The target is the LexA repressor of Gammaproteobacteria, which keeps the bacterial SOS response to DNA damage switched off until it is needed. The sequence used here may cover just one domain, and the binder is a nanobody.

Target sequence: MKALTARQQQVYDLVRDHISQTGMPPTRAEIASQLGFRSPNAAEEHLKALARKGVIEIVSGASRGIRFAT

Starting nanobody: QVQLVESGGGLVQAGGSLRLSCAASGSSIKNYILGWYRQAPGKQREVVATSSTSGIAAYADSVKGRFTISRDNDKNTVDLQMNNLKPEDTADYYCRAFRFGGSGSADEYWGQGTQVTVSS

Backbone model:
Amino acid sequence: MKALTARQQQVYDLVRDHISQTGMPPTRAEIASQLGFRSPNAAEEHLKALARKGVIEIVSGASRGIRFAT
Amino acid sequence: QVQLVESGGGLVQAGGSLRLSCAASGSSIKNYILGWYRQAPGKQREVVATSSTSGIAAYADSVKGRFTISRDNDKNTVDLQMNNLKPEDTADYYCRAFRFGGSGSADEYWGQGTQVTVSS
Repeated sequence: MKALTARQQQVYDLVRDHISQTGMPPTRAEIASQLGFRSPNAAEEHLKALARKGVIEIVSGASRGIRFAT
Repeated sequence: QVQLVESGGGLVQAGGSLRLSCAASGSSIKNYILGWYRQAPGKQREVVATSSTSGIAAYADSVKGRFTISRDNDKNTVDLQMNNLKPEDTADYYCRAFRFGGSGSADEYWGQGTQVTVSS
């Protein structure tokens, strides 16, 4: 598993915690709001970085389309 | 290992109700996040409703106030009560059991699906 930057780790942990608490992944807007990003697009870029490192998958076209590797 | 079997799908007129049931076997669902998902033709599978391990329910905006998820750890079931159904609710509905494992891994199980058709 490739190492995550501090910011990538924050996003990863938020996604995992949101799923644990609610049963659903957060939206990009929810990630941006909770971590203080300027926009949902900023959250999207961090999610893409996590996906490139293989720690999540992104389901295009779905607002909650984040899956963890099984 | 968990096996999931959905039932209760069918054809219903708009405004009607259906109750879907998901029976789990193999292991207790107690420590799993449970959910109902759906996939309409030509669309991606989307989350409909979830129940956390502590029983907290969450819903997609499109179904809030109309659908209710309920888990029963003793019966090893998770049900979806669907009221005031609309044609846009037409889809294959899938039950899912999910839990995080150690070291970034996860366990995920899906049922085979049950078809819901809502006619106008």

Residues are numbered sequentially along each chain, not by an antibody scheme. The site takes in a target helix carrying R16, I19 and T22, the adjoining G23 and M24, and loops around S60 and F68.

At the start, the binder's I33 in CDR1 rests against target I19 and G23, while T50 and A58 in CDR2 cover target T22 to M24. In CDR3, F98 and F100 meet target I19, and E108 lies against target T70. From the framework, V47 touches target M24 and Q44 hydrogen-bonds to the backbone of target S60.

All structures and binding outcomes here are computed rather than measured. Each trial makes one or more substitutions in the best nanobody so far, the running best, and is judged against it.

Problem: Do T50S and G101Q together favour or disfavour binding?

Solution: They favour predicted binding, and both are kept. In CDR2, serine retains threonine's hydrogen bond to the backbone of target T22 and its contact with G23, but without the methyl group it no longer leans on target M24. Position 101 in CDR3 only grazes target R16, before and after. These contacts don't explain the gain.

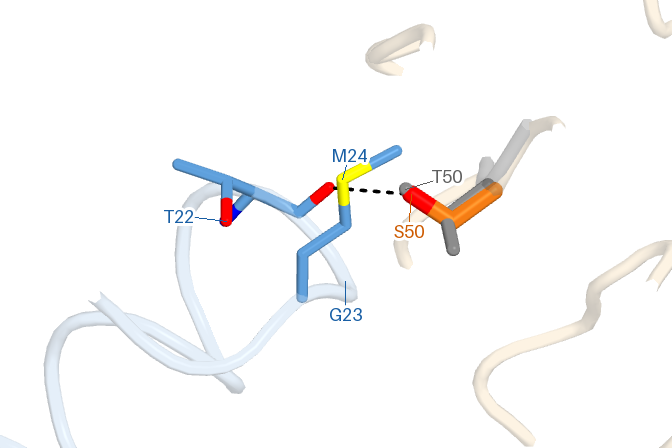
T50S beside target T22, G23 and M24, with the old side chain in gray, the new one in orange and target residues in blue. In every panel, a dashed line is a polar contact in that particular model; the discussion ignores those that don't recur across predictions.

Problem: Would S50V count as an affinity-maturing change?

Solution: No, predicted affinity falls steeply, so S50 stays. The variant cannot be placed on the target with confidence. Valine is about the size of the original threonine but has no hydroxyl, which suggests that the hydrogen bond to the backbone of target T22 is what matters here.

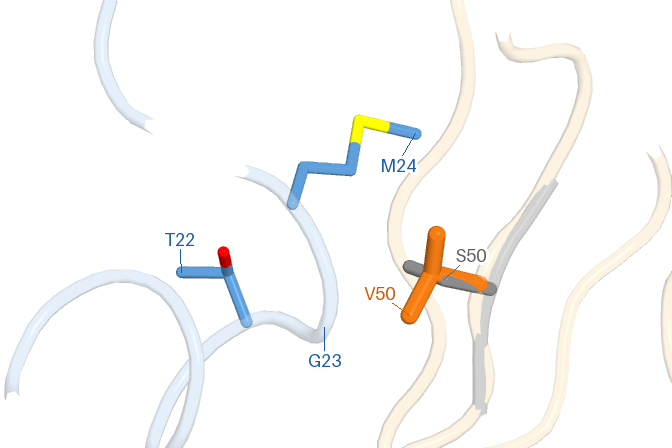
S50V overlaid on the earlier design's pose, with target T22, G23 and M24.

Problem: Would Y59F with F98I make the binder better?

Solution: Probably not; it looks far worse, and the pair is dropped. No reliable complex emerges. In the running best, Y59 in CDR2 hardly reaches target M24, whereas F98 in CDR3 sits against target I19 and F68. A shorter, branched isoleucine may fit that greasy patch poorly, though this trial cannot separate the two substitutions.

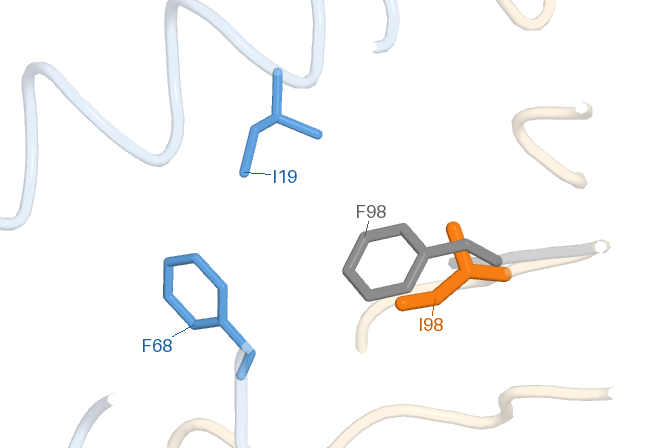
F98I overlaid on the earlier pose, with target I19 and F68.

Problem: Does Y59F with G104S raise binding?

Solution: It does in the prediction, and both join the running best. F59 skims target M24 just as tyrosine does. In CDR3, position 104 trades a backbone hydrogen bond to target Y12 for faint contact with target M1, Y12, R16 and A69, which offers no clear reason for the gain. Since Y59F is tolerated here, F98I is the likelier cause of the previous loss.

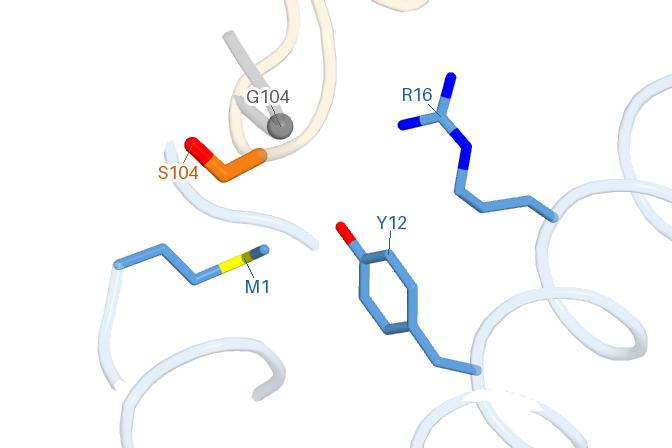
G104S with target M1, Y12 and R16.

Problem: Does S52T favour or disfavour binding to the target?

Solution: It is predicted to favour binding and is carried forward. Serine at this CDR2 position only brushes target S20 and Q21, while threonine settles against target T22. Its extra methyl group plausibly fills a small gap at the end of the helix without sacrificing the hydroxyl.

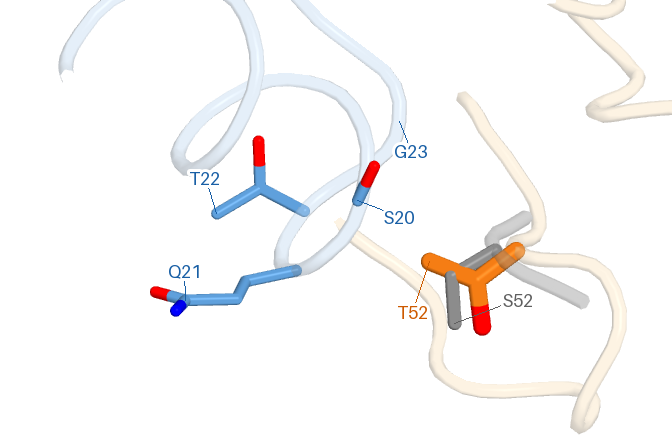
S52T with target S20, Q21, T22 and G23.

Problem: Would F100L with E108Q mature affinity?

Solution: No, modelled affinity erodes badly, and neither is kept. In the running best's CDR3, F100 nestles among target R16, I19 and F68, and E108 forms a salt bridge with target R67. Leucine lacks the broad ring and glutamine lacks the charge. Either loss could be why the variant finds no dependable position on the target.

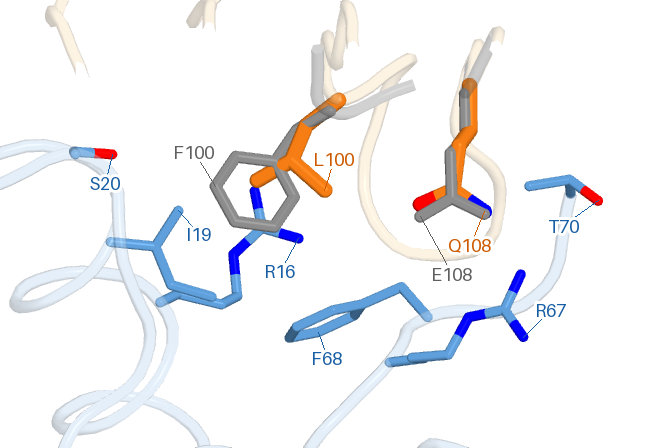
F100L and E108Q overlaid on the earlier pose, with target R16, I19, R67, F68 and T70.

Problem: Would A106Y improve the binder?

Solution: Probably not; it looks worse, so A106 remains. This CDR3 alanine makes a backbone-to-backbone hydrogen bond with target A69. Tyrosine instead bonds to the backbone of target F68 and lies across F68, A69 and T70. Meanwhile, binder E108 loses its salt bridge to target R67, and binder Q44 leaves target G61. The ring seems to gain local contact at the expense of the wider fit.

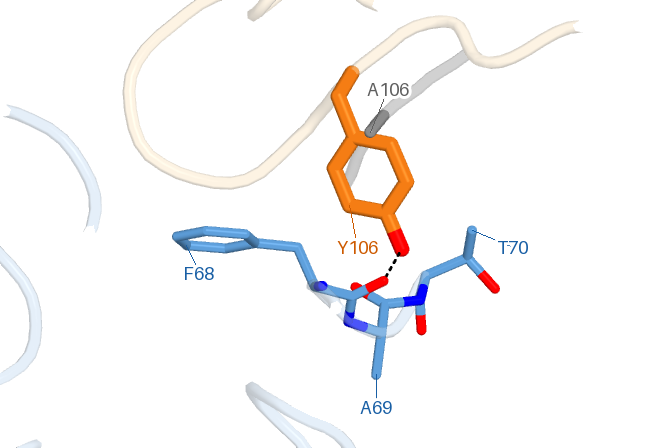
A106Y with target F68, A69 and T70.

Problem: Do I56N, F59A and S103Q together raise binding?

Solution: They do, as modelled, and all three enter the running best. In CDR2, I56 scarcely meets target Q21, but asparagine's amide hydrogen-bonds to its backbone and side chain. Position 59 stays at the fringe of target M24.

In CDR3, S103 bonds through its backbone to target Y12 and R16. Glutamine keeps the Y12 bond, extends against target M1, K2, Y12 and V55, and bonds to the K2 backbone. Elsewhere, binder T52 gains contact with target Q21, binder S104 gains target V55, and binder Q44 swaps target G61 for a bond to the S60 backbone. Both new amides look useful, but this trial cannot divide the credit.

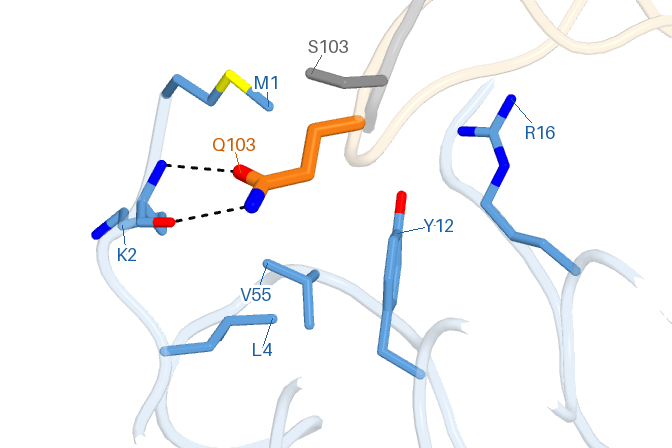
S103Q with target M1, K2, L4, Y12, R16 and V55.

Problem: Do A59T, F100Y and E108R favour or disfavour binding?

Solution: They strongly disfavour predicted binding and are discarded. There is no trustworthy complex to inspect. Tyrosine adds a hydroxyl where F100 fits against target R16, I19 and F68. Arginine replaces a glutamate resting on target T70, and may be repelled by target R67 nearby. Position 59, with only a glancing contact to target M24, is a less obvious suspect.

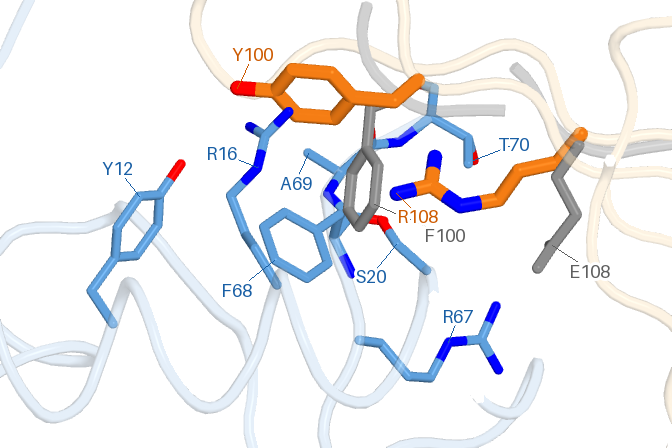
F100Y and E108R overlaid on the earlier pose, with target Y12, R16, R67, F68 and T70.

Problem: Would T52S with S104G be considered affinity-maturing?

Solution: No, computed affinity drops sharply, so T52 and S104 stay. At 52, snug contact with target Q21 and T22 fades to a light touch. G104 keeps the backbone bond with target A69 and adds one to target Y12, but gives up target V55. Hydrogen bonds also vanish from binder N56 and Q103 to the backbones of target Q21 and K2, and from binder G102 to target R16. Trimming these small side chains appears to loosen both loops.

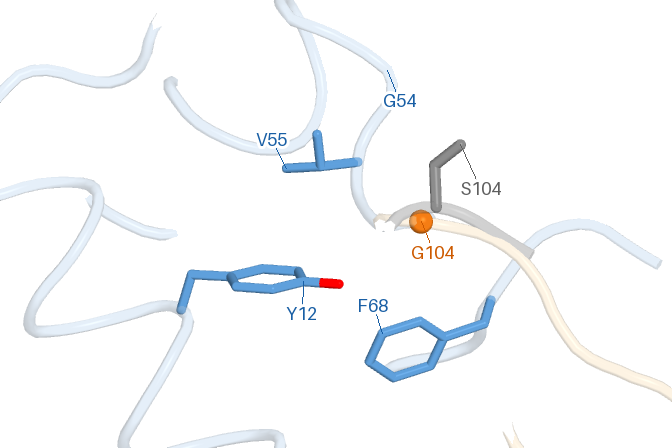
S104G with target Y12, G54, V55 and F68.

Problem: Would N56I make the binder better?

Solution: Probably not; it looks worse, and N56 is retained. Isoleucine's hydrocarbon side chain cannot make asparagine's hydrogen bonds to target Q21. Farther away, binder Q103 loses its hold on target K2 and V55, though it gains a backbone bond to target R16. Because it comes alone, this reversal supports a contribution from N56 itself.

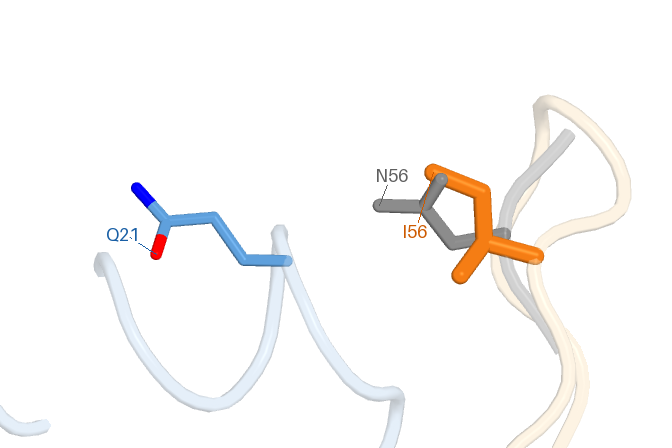
N56I with target Q21.

Problem: Does F100D with A106L raise binding?

Solution: It doesn't; predicted binding is much lower, and both are rejected. The variant has no convincing bound arrangement. Aspartate might seem a partner for target R16, but it would also put a charge against hydrophobic target I19 and F68. Leucine adds bulk where the backbone of binder A106 pairs with target A69, and may share the blame.

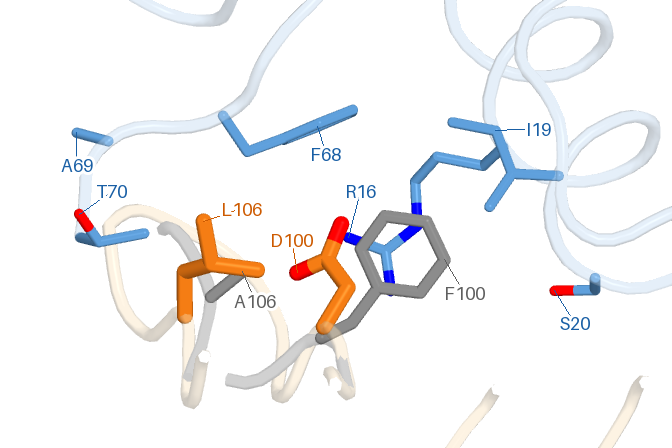
F100D and A106L overlaid on the earlier pose, with target R16, I19, F68, A69 and T70.

Problem: Do T52Y and S104V favour or disfavour binding?

Solution: They are predicted to disfavour it heavily, and the running best stands. Where this variant would sit is uncertain. Tyrosine is probably too large for the space T52 occupies against target Q21 and T22. Valine would add a branch and remove a hydroxyl where S104 meets target V55 and pairs with the backbone of target A69.

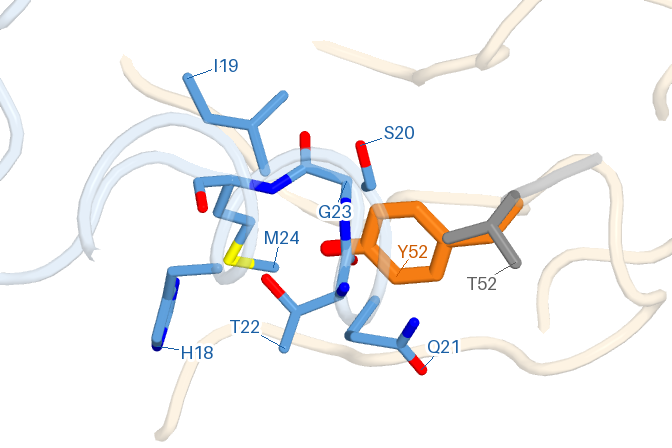
T52Y overlaid on the earlier pose, with target H18 through M24.

Problem: Would F100I with S105W mature affinity?

Solution: No, expected affinity erodes severely, and neither is adopted. I100 touches target I19 and S20 but loses the ring's contacts with target R16 and F68. Next to the same patch, S105 only skirts target F68 and A69, while tryptophan presses on target R67 and F68.

The whole binder seems to shift. Its I33 leaves target I19, its Q44 trades the bond to target S60 for contact with V59, and its R96 comes close to the like-charged target R67.

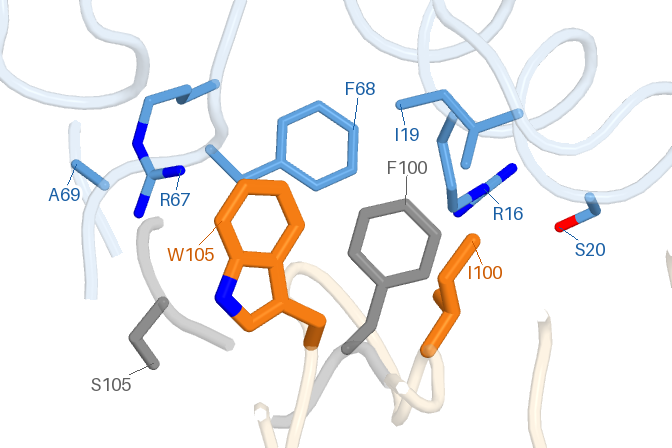
F100I and S105W with target R16, I19, S20, R67, F68 and A69.

Problem: Would G102W give a better binder?

Solution: Probably not; it looks much worse, so G102 stays. This CDR3 glycine hydrogen-bonds through its backbone to target R16, whereas tryptophan makes no lasting contact with the target. Binder Q103 also loses its contact with target M1 and its bond to K2, and binder T52 slips off target Q21. Glycine may allow a loop shape that a bulky residue cannot adopt.

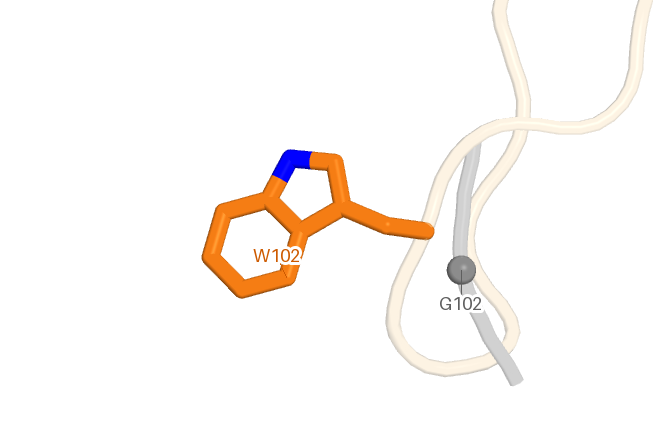
G102W, with no target residue near enough to be drawn.

Problem: Does S50D with A59K raise binding?

Solution: It doesn't; modelled binding falls a long way, and both are set aside. No credible complex is predicted. Serine can donate a hydrogen bond to the backbone of target T22, but a charged aspartate side chain cannot, and it would be costly to bury beside target G23. Lysine adds another charge near target M24, so the cause is not isolated.

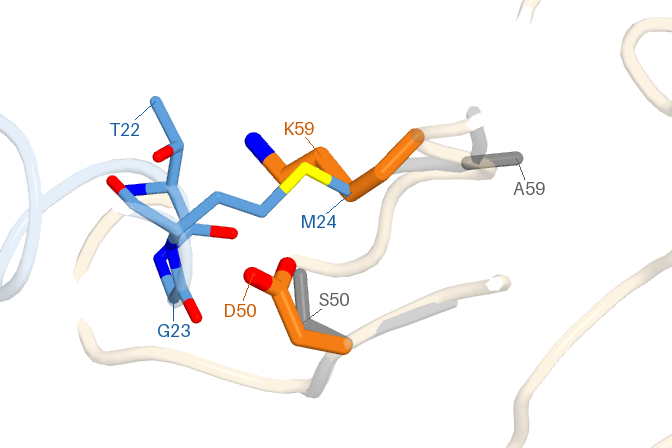
S50D and A59K overlaid on the earlier pose, with target T22, G23 and M24.

Problem: Do N56K and A106G favour or disfavour binding?

Solution: They disfavour predicted binding by a wide margin, and neither is kept. Lysine loses asparagine's hydrogen bonds to target Q21. Glycine preserves the backbone pairing with target A69, though it may make CDR3 floppier. Binder T52 and A58 lose contact with target Q21 and T22 respectively, and new contacts, such as binder V47 with target R64 and binder F98 with target F68, apparently fail to compensate.

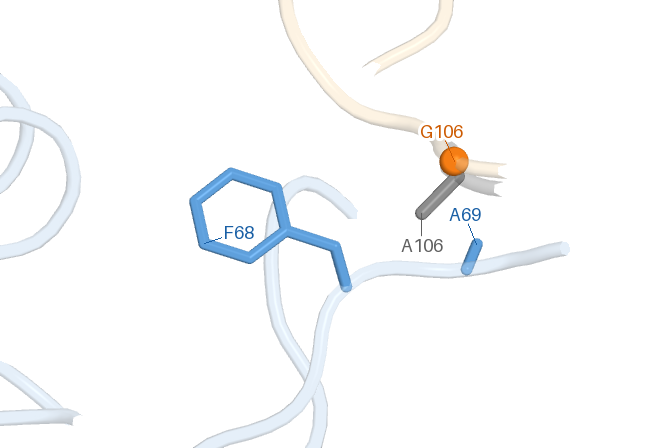
A106G with target F68 and A69.

The overall best design comes from the eighth trial and carries T50S, S52T, I56N, Y59A, G101Q, S103Q and G104S. It is predicted to be a far better binder than the starting nanobody, and its interface is modelled with confidence.

Final nanobody: QVQLVESGGGLVQAGGSLRLSCAASGSSIKNYILGWYRQAPGKQREVVASSTTSGNAAAADSVKGRFTISRDNDKNTVDLQMNNLKPEDTADYYCRAFRFQGQSSADEYWGQGTQVTVSS

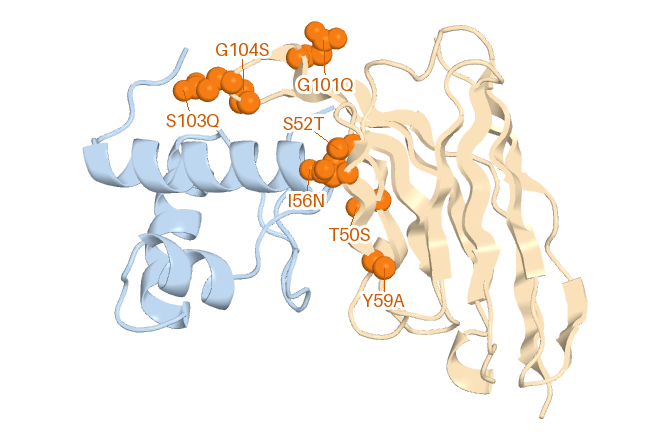
The whole final complex, with the target in pale blue, the binder in pale orange and side chains that differ from the start as orange spheres.

Against target Q21 to G23, the predictions favour compact, polar side chains in CDR2: a small hydroxyl at binder position 50, threonine at 52 and asparagine at 56. Each preference is backed by a single substitution. Binder I33, Q44, V47 and A58 supply surrounding contacts but go untested, while position 59 accepts tyrosine, phenylalanine or alanine.

In CDR3, they favour phenylalanine at 100 against target R16, I19 and F68, although every replacement there comes with another substitution. They also favour glycine at 102, glutamine at 103 reaching the target's N-terminus, and serine at 104 and alanine at 106, whose backbones pair with target A69. The support for binder Q103 and S104, and for keeping F98 and E108, likewise comes only from combined changes.

The predictions argue against bulk at binder positions 52, 102 and 106, charge at 50 or 100, and a positive side chain at 108 near target R67. They also discourage giving up the hydrogen-bonding groups at 50 and 56. Overall, they favour keeping the existing phenylalanines in CDR3 and fitting modest polar side chains around them, many of which reach the target's exposed backbone.